# Mutating a minibinder against a polymerase beta nucleotidyltransferase domain

The target is a polymerase beta nucleotidyltransferase domain-containing protein from Candidatus Nomurabacteria.

Target sequence: MSEELKTIKEKATQVLAKYPVTYAGVFGSFARGEESKESDVDIMIRLVPEHTFSLFDLVGLQSELAENIGRKVDLFTEKGVDKYIRKYVIRDLHPIYSR

Starting binder: GPSLKEMVEELLKKNKDDPDHREIAEQLLEAVDNEPSRESLEKIEEKIYKIEEEEGDGEDLFELLAILKALAMKLLKREEEEEEEQ

Predicted structure:
Amino acid sequence: MSEELKTIKEKATQVLAKYPVTYAGVFGSFARGEESKESDVDIMIRLVPEHTFSLFDLVGLQSELAENIGRKVDLFTEKGVDKYIRKYVIRDLHPIYSR
Amino acid sequence: GPSLKEMVEELLKKNKDDPDHREIAEQLLEAVDNEPSRESLEKIEEKIYKIEEEEGDGEDLFELLAILKALAMKLLKREEEEEEEQ
Repeated sequence: MSEELKTIKEKATQVLAKYPVTYAGVFGSFARGEESKESDVDIMIRLVPEHTFSLFDLVGLQSELAENIGRKVDLFTEKGVDKYIRKYVIRDLHPIYSR
Repeated sequence: GPSLKEMVEELLKKNKDDPDHREIAEQLLEAVDNEPSRESLEKIEEKIYKIEEEEGDGEDLFELLAILKALAMKLLKREEEEEEEQ
């Protein structure tokens, strides 16, 4: 695990612990160790079952994560990931948070 | 890089022969040019997921979702700025 990914995990945990999130994983360039200075952090989350989580809850959490991590964040629920690429996302997923 | 309006206009061209995707892109274009409500953006999101469930043209739908998220971020930031000015 890269030093930056460890920092991302620490910073993300501080934010995610306040929300009804049961799991979060990093995918994309950060999960593969291919990130650059300009790379967004791609994060997929799973929520407590039957919890309502609006589009605006998602973008609010995304913004808070980005502020705390210090990088742009693309935040997705599992449903919000394109179903044709979802298996590739899950394959590359690096866990950063669970409860 | 391209503006949100330019991105939506390209999606309209790509989806001209798909009435469901074209309708969503037209709604997004109107939202780019106007101030959409939270409810209207959430309704667009529901429509995108319904189409995904039925036909699964994921690349185009993913791009529509990305634009929708950008509009929601812009709306949220504007609402926060307006509250601070009062």

All structures and effects on binding are computer predictions, not measurements.

## Trial 1: R38D/A72G

The starting binder is the first template, the design each variant is compared with until a better one replaces it. Its R38, in helix 3, rests on target F56, while A72, in helix 4, touches target L55, F56 and V59. R38D/A72G is predicted to be strongly deleterious. No reliable binding mode emerges. Both mutations may uncover F56, and glycine may also destabilize the helix.

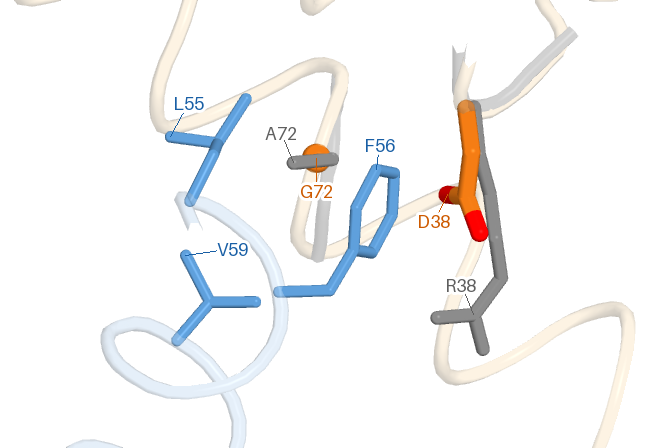
R38D/A72G overlaid on the template's pose near target L55, F56 and V59, with old side chains gray, new ones orange and target residues blue. Only one of the repeated predictions is pictured each time, with dashes for its possible hydrogen bonds; the text follows the consensus of the predictions, so the two can differ.

## Trial 2: E42N/G58A

Binder E42 lies against target F56, and loop residue G58 grazes target D82 and Y84. The pair is predicted to be neutral and is not kept. N42 still meets F56, suggesting that this contact needs no charge, while A58 has no stable partner.

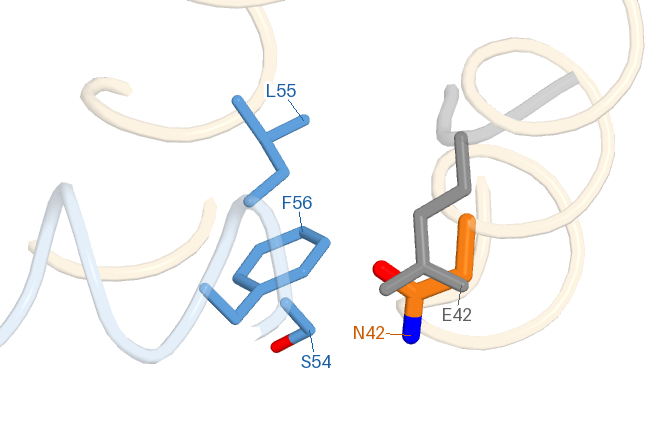
E42N beside target S54, L55 and F56.

## Trial 3: E42D/E53D

Two binder glutamates are shortened: E42, on target F56, and E53, which makes no lasting contact. The predicted effect is neutral. D42 hardly reaches F56, but binder L76 now touches that ring, perhaps compensating.

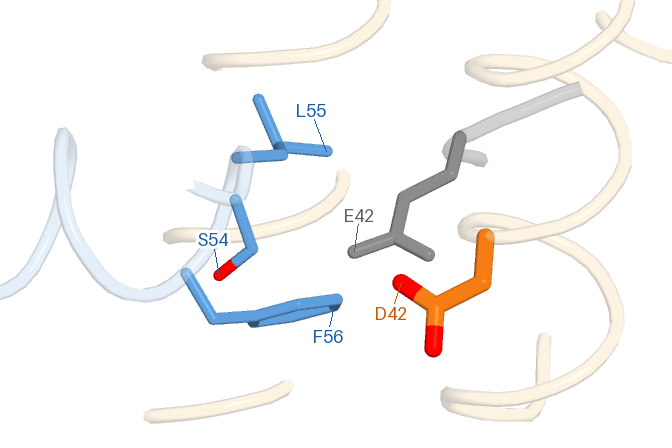
E42D beside target S54, L55 and F56.

## Trial 4: E45Q/G58E

Binder E45, in helix 3, leans on target L55, while G58 skims target D82 and Y84. These mutations are also predicted to be neutral. Q45 preserves the L55 contact, plausibly because glutamine resembles glutamate in shape, and E58 only brushes D82.

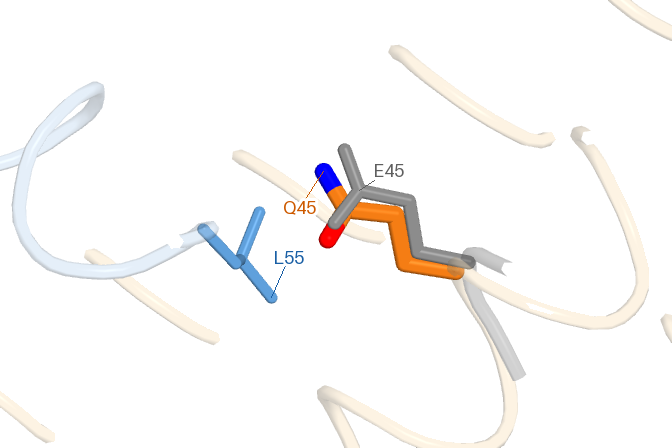
E45Q next to target L55.

## Trial 5: R38L/E55V

Binder R38 covers target F56, whereas E55, at the end of helix 3, has no regular partner. The prediction is strongly deleterious, with no dependable placement of the binder. Hydrophobicity alone may not replace arginine, although valine, a poor helix former, could also be responsible.

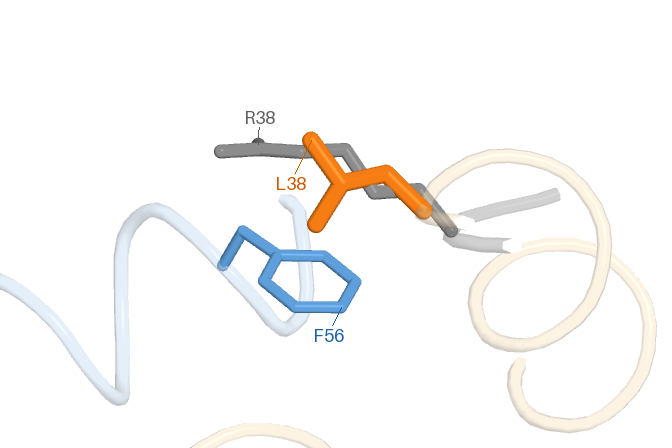
R38L next to target F56.

## Trial 6: L41V/E59A

Binder L41 contacts target F56, and loop residue E59 lightly touches target D82. L41V/E59A is predicted to be beneficial and becomes the template.

V41 stays on F56, and A59 has no steady partner. Binder F62 gains target V81, and binder K69 forms a salt bridge with target D74, but both contacts also arise in neutral trial 2. Removing a negative charge near D82 may relieve repulsion, though neither mutation is tested alone.

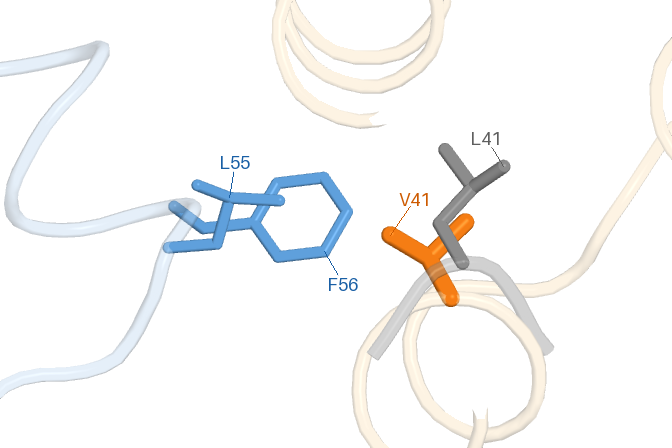
L41V beside target L55 and F56.

## Trial 7: G56E/K69N

Binder G56, in the loop, grazes target K83. K69, in helix 4, pairs with target D74 and hydrogen-bonds to target Q62 and the target's L75 backbone. Replacing both is predicted to be strongly deleterious, and the complex becomes uncertain. Asparagine probably cannot span lysine's network, and the loop may need glycine's flexibility.

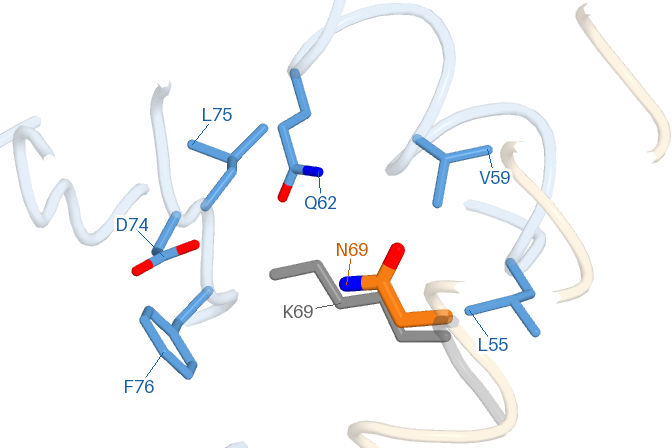
K69N with target Q62, D74 and L75.

## Trial 8: R38L/L75H

Binder R38 and L75 touch target F56 from different helices. This variant is predicted to be strongly deleterious and finds no convincing position on the target. A second failure with R38L casts suspicion on that mutation, but the more polar histidine may also disturb packing around F56.

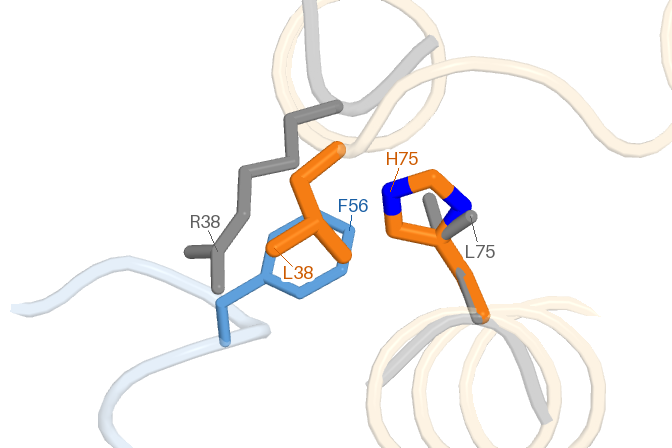
R38L/L75H overlaid on the template's pose near target F56.

## Trial 9: E45I/L65V

In the template, E45 both touches target L55 and hydrogen-bonds to its backbone, while L65 just reaches target K79 and G80. A strongly deleterious effect is predicted, leaving no trustworthy contacts to inspect. Isoleucine cannot make that hydrogen bond, and two β-branched residues may strain the helices.

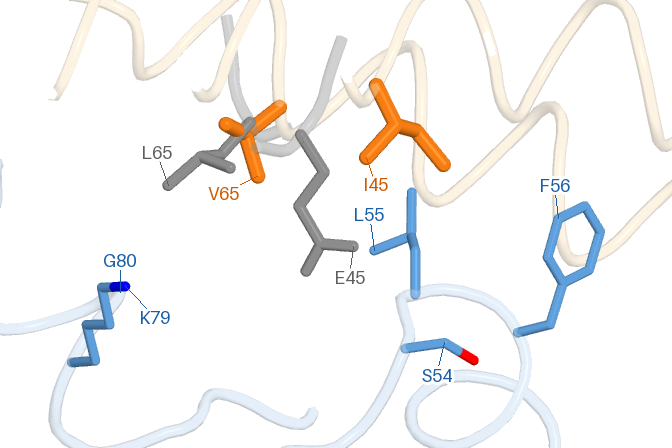
E45I/L65V with target L55, K79 and G80.

## Trial 10: L68I/L76Y

On binder helix 4, L68 meets target L55 and L76 meets target V59. The pair is predicted to be neutral, so the template stands. I68 retains L55, and Y76 spreads across target V59, G60 and S63, while binder F62 loses target V81. A wider local footprint need not improve a design.

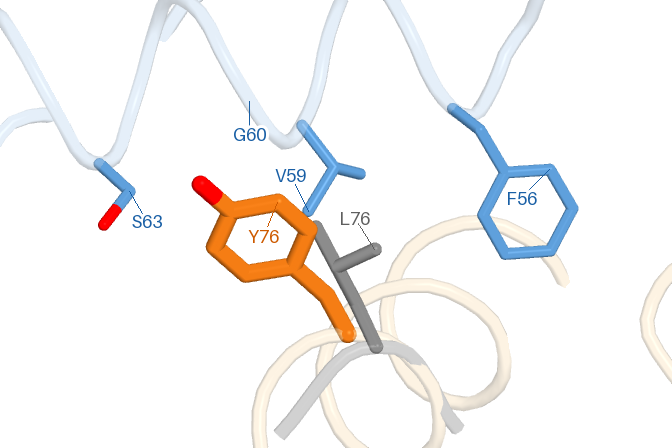
L76Y with target V59, G60 and S63.

## Trial 11: E52K/F62L

Binder E52 forms a salt bridge with target R86, and F62 lies on target V81 and D82. Together the mutations are predicted to be deleterious. K52 trades its bridge for contact with D82 and a hydrogen bond to the target's K79 backbone, while L62 scarcely reaches D82. Binder D57 also approaches D82, so repulsion may compound the lost packing.

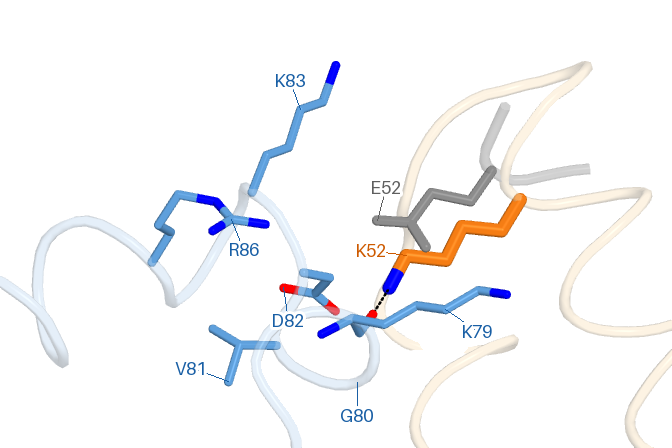
E52K with target K79, D82 and R86.

## Trial 12: A72L/L76N

Binder A72 nestles against target L55 and F56, with L76 on target V59 one helical turn later. The change is predicted to be strongly deleterious, and no credible complex results. Leucine may crowd a space suited to alanine, while asparagine puts a polar group against a hydrophobic surface.

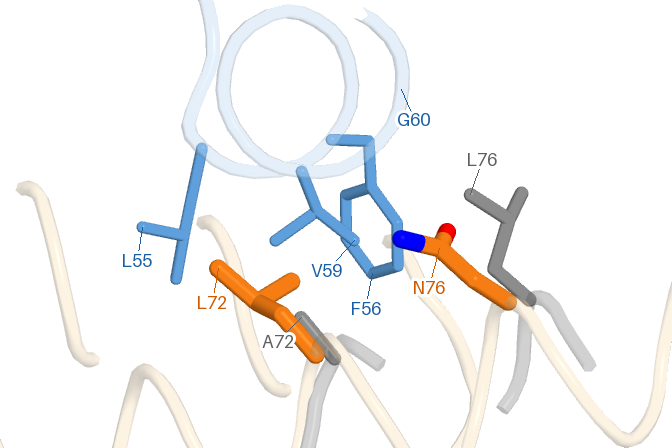
A72L/L76N overlaid on the template's pose near target L55, F56 and V59.

## Trial 13: G58E/L75V

Binder G58 makes only glancing contact with target Y84, and binder L75 sits on target F56. Predicted to be beneficial, both mutations enter the template.

E58 makes a backbone hydrogen bond with target K83, V75 keeps F56, and binder E52 gains a salt bridge to target K79. G58E lacks that hydrogen bond in neutral trial 4, so its value may depend on the surrounding sequence, or the gain may come from L75V.

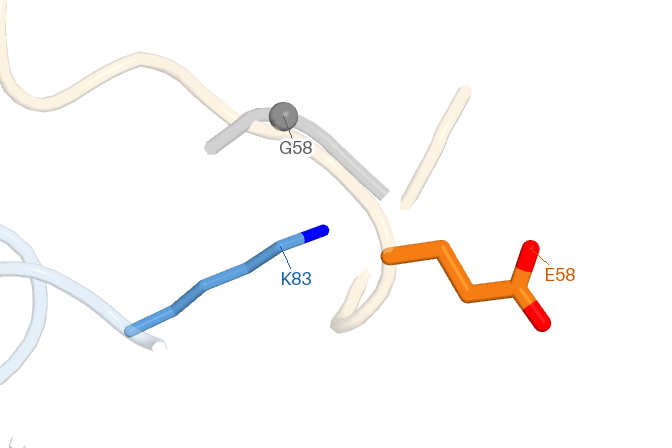
G58E near target K83, with the previous binder overlaid on the new pose.

## Trial 14: L65R/L76M

Binder L65 is at the fringe of target K79 and G80, while L76 now touches target F56 and V59. This pair is predicted to be beneficial and is carried forward.

R65 hydrogen-bonds to the K79 backbone, and M76 extends its packing to target G60. In the binder loop, D57 gains a backbone hydrogen bond with target K83 and D60 shifts onto target Y84, although E52 loses its bridge to K79. Arginine's long polar reach and methionine's flexibility could each contribute.

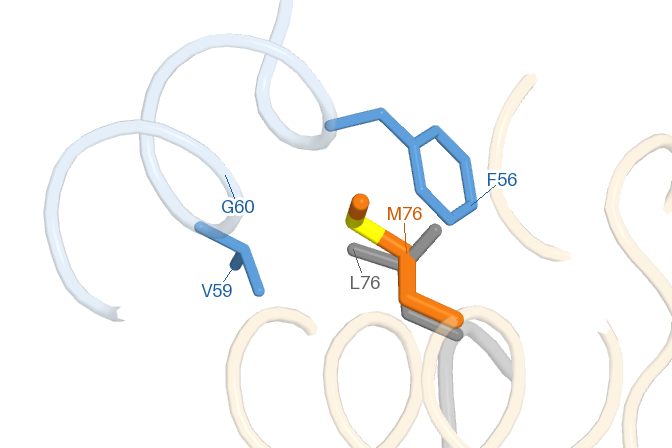
L76M with target F56, V59 and G60.

## Trial 15: K69M/M73F

Binder K69 touches target L55 and bonds with target Q62, D74 and L75, while M73 rests on target V59. The predicted result is deleterious. M69 lies against target L55, L58 and V59 but makes none of the polar bonds, F73 stays on V59, and binder R65 loses its hydrogen bond. As in trial 7, losing lysine's charged tip is a likely cause.

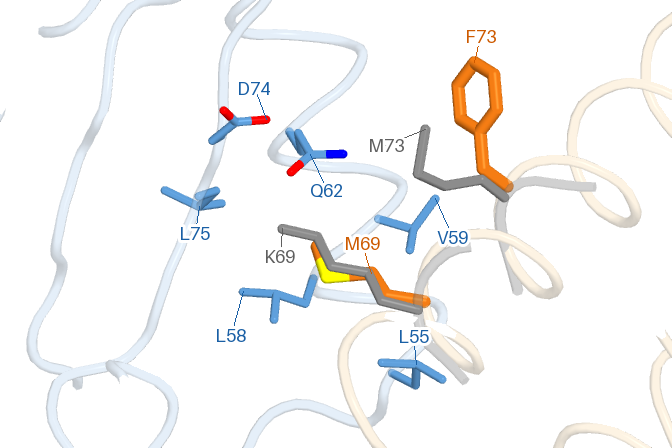
K69M/M73F with target L55, V59, Q62 and D74.

## Trial 16: E52G/F62M

Binder E52 now only brushes target K79, and F62 lies against target D82. The variant is predicted to be strongly deleterious. G52 has no stable contact, and M62 merely grazes target D82 and I85. Binder E58, D60 and R65 also lose interactions, suggesting that a more flexible helix 3, the missing ring, or both unsettle this end of the interface.

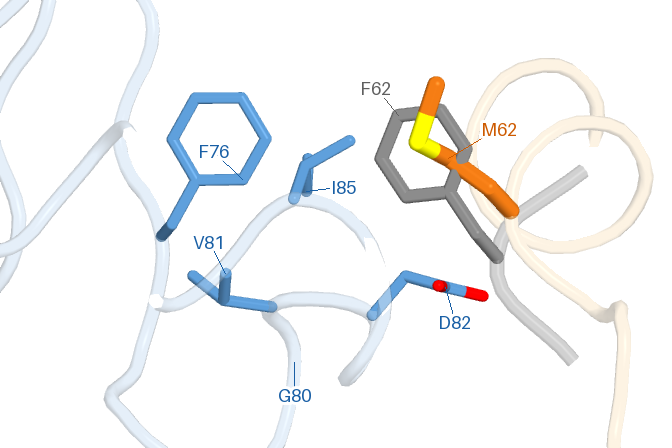
F62M with target V81, D82 and I85.

## What the target wants from a binder

The best design comes from trial 14. It carries L41V/G58E/E59A/L65R/L75V/L76M and is predicted to be far better than the start.

Final binder: GPSLKEMVEELLKKNKDDPDHREIAEQLLEAVDNEPSRESVEKIEEKIYKIEEEEGDEADLFELRAILKALAMKVMKREEEEEEEQ

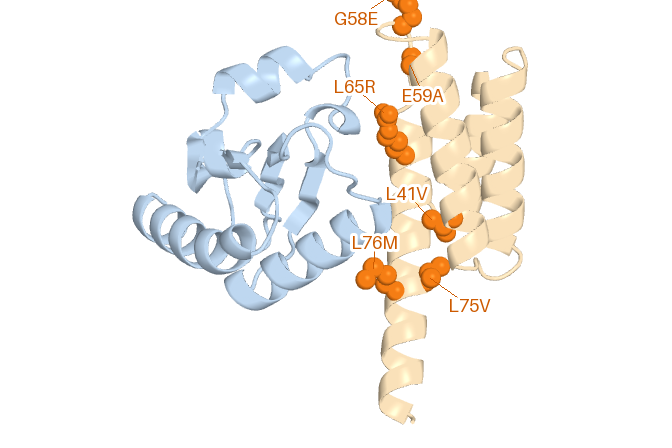
The final complex, with the target pale blue, the binder pale orange and mutated side chains as orange spheres.

The predictions favor close packing over target L55, F56 and V59. Binder V41, L68, M73, V75 and M76 supply hydrophobic side chains around a small A72, while R38 and E42 also cover F56. Position 42 appears tolerant of shorter polar residues, and position 45 accepts glutamate or glutamine.

Beside this patch, they favor long, positively charged hydrogen-bond donors: K69 for target Q62, D74 and the L75 backbone, and R65 for the target's K79 backbone. Farther along, they favor aromatic F62 against target D82, with binder loop residues 57–60 engaging target K83 and Y84.

They argue against replacing binder R38, F62 or K69, resizing A72, putting glycine into the helices, or bringing negative charge close to target D82. Because every trial pairs two mutations, these preferences for individual positions remain inferences.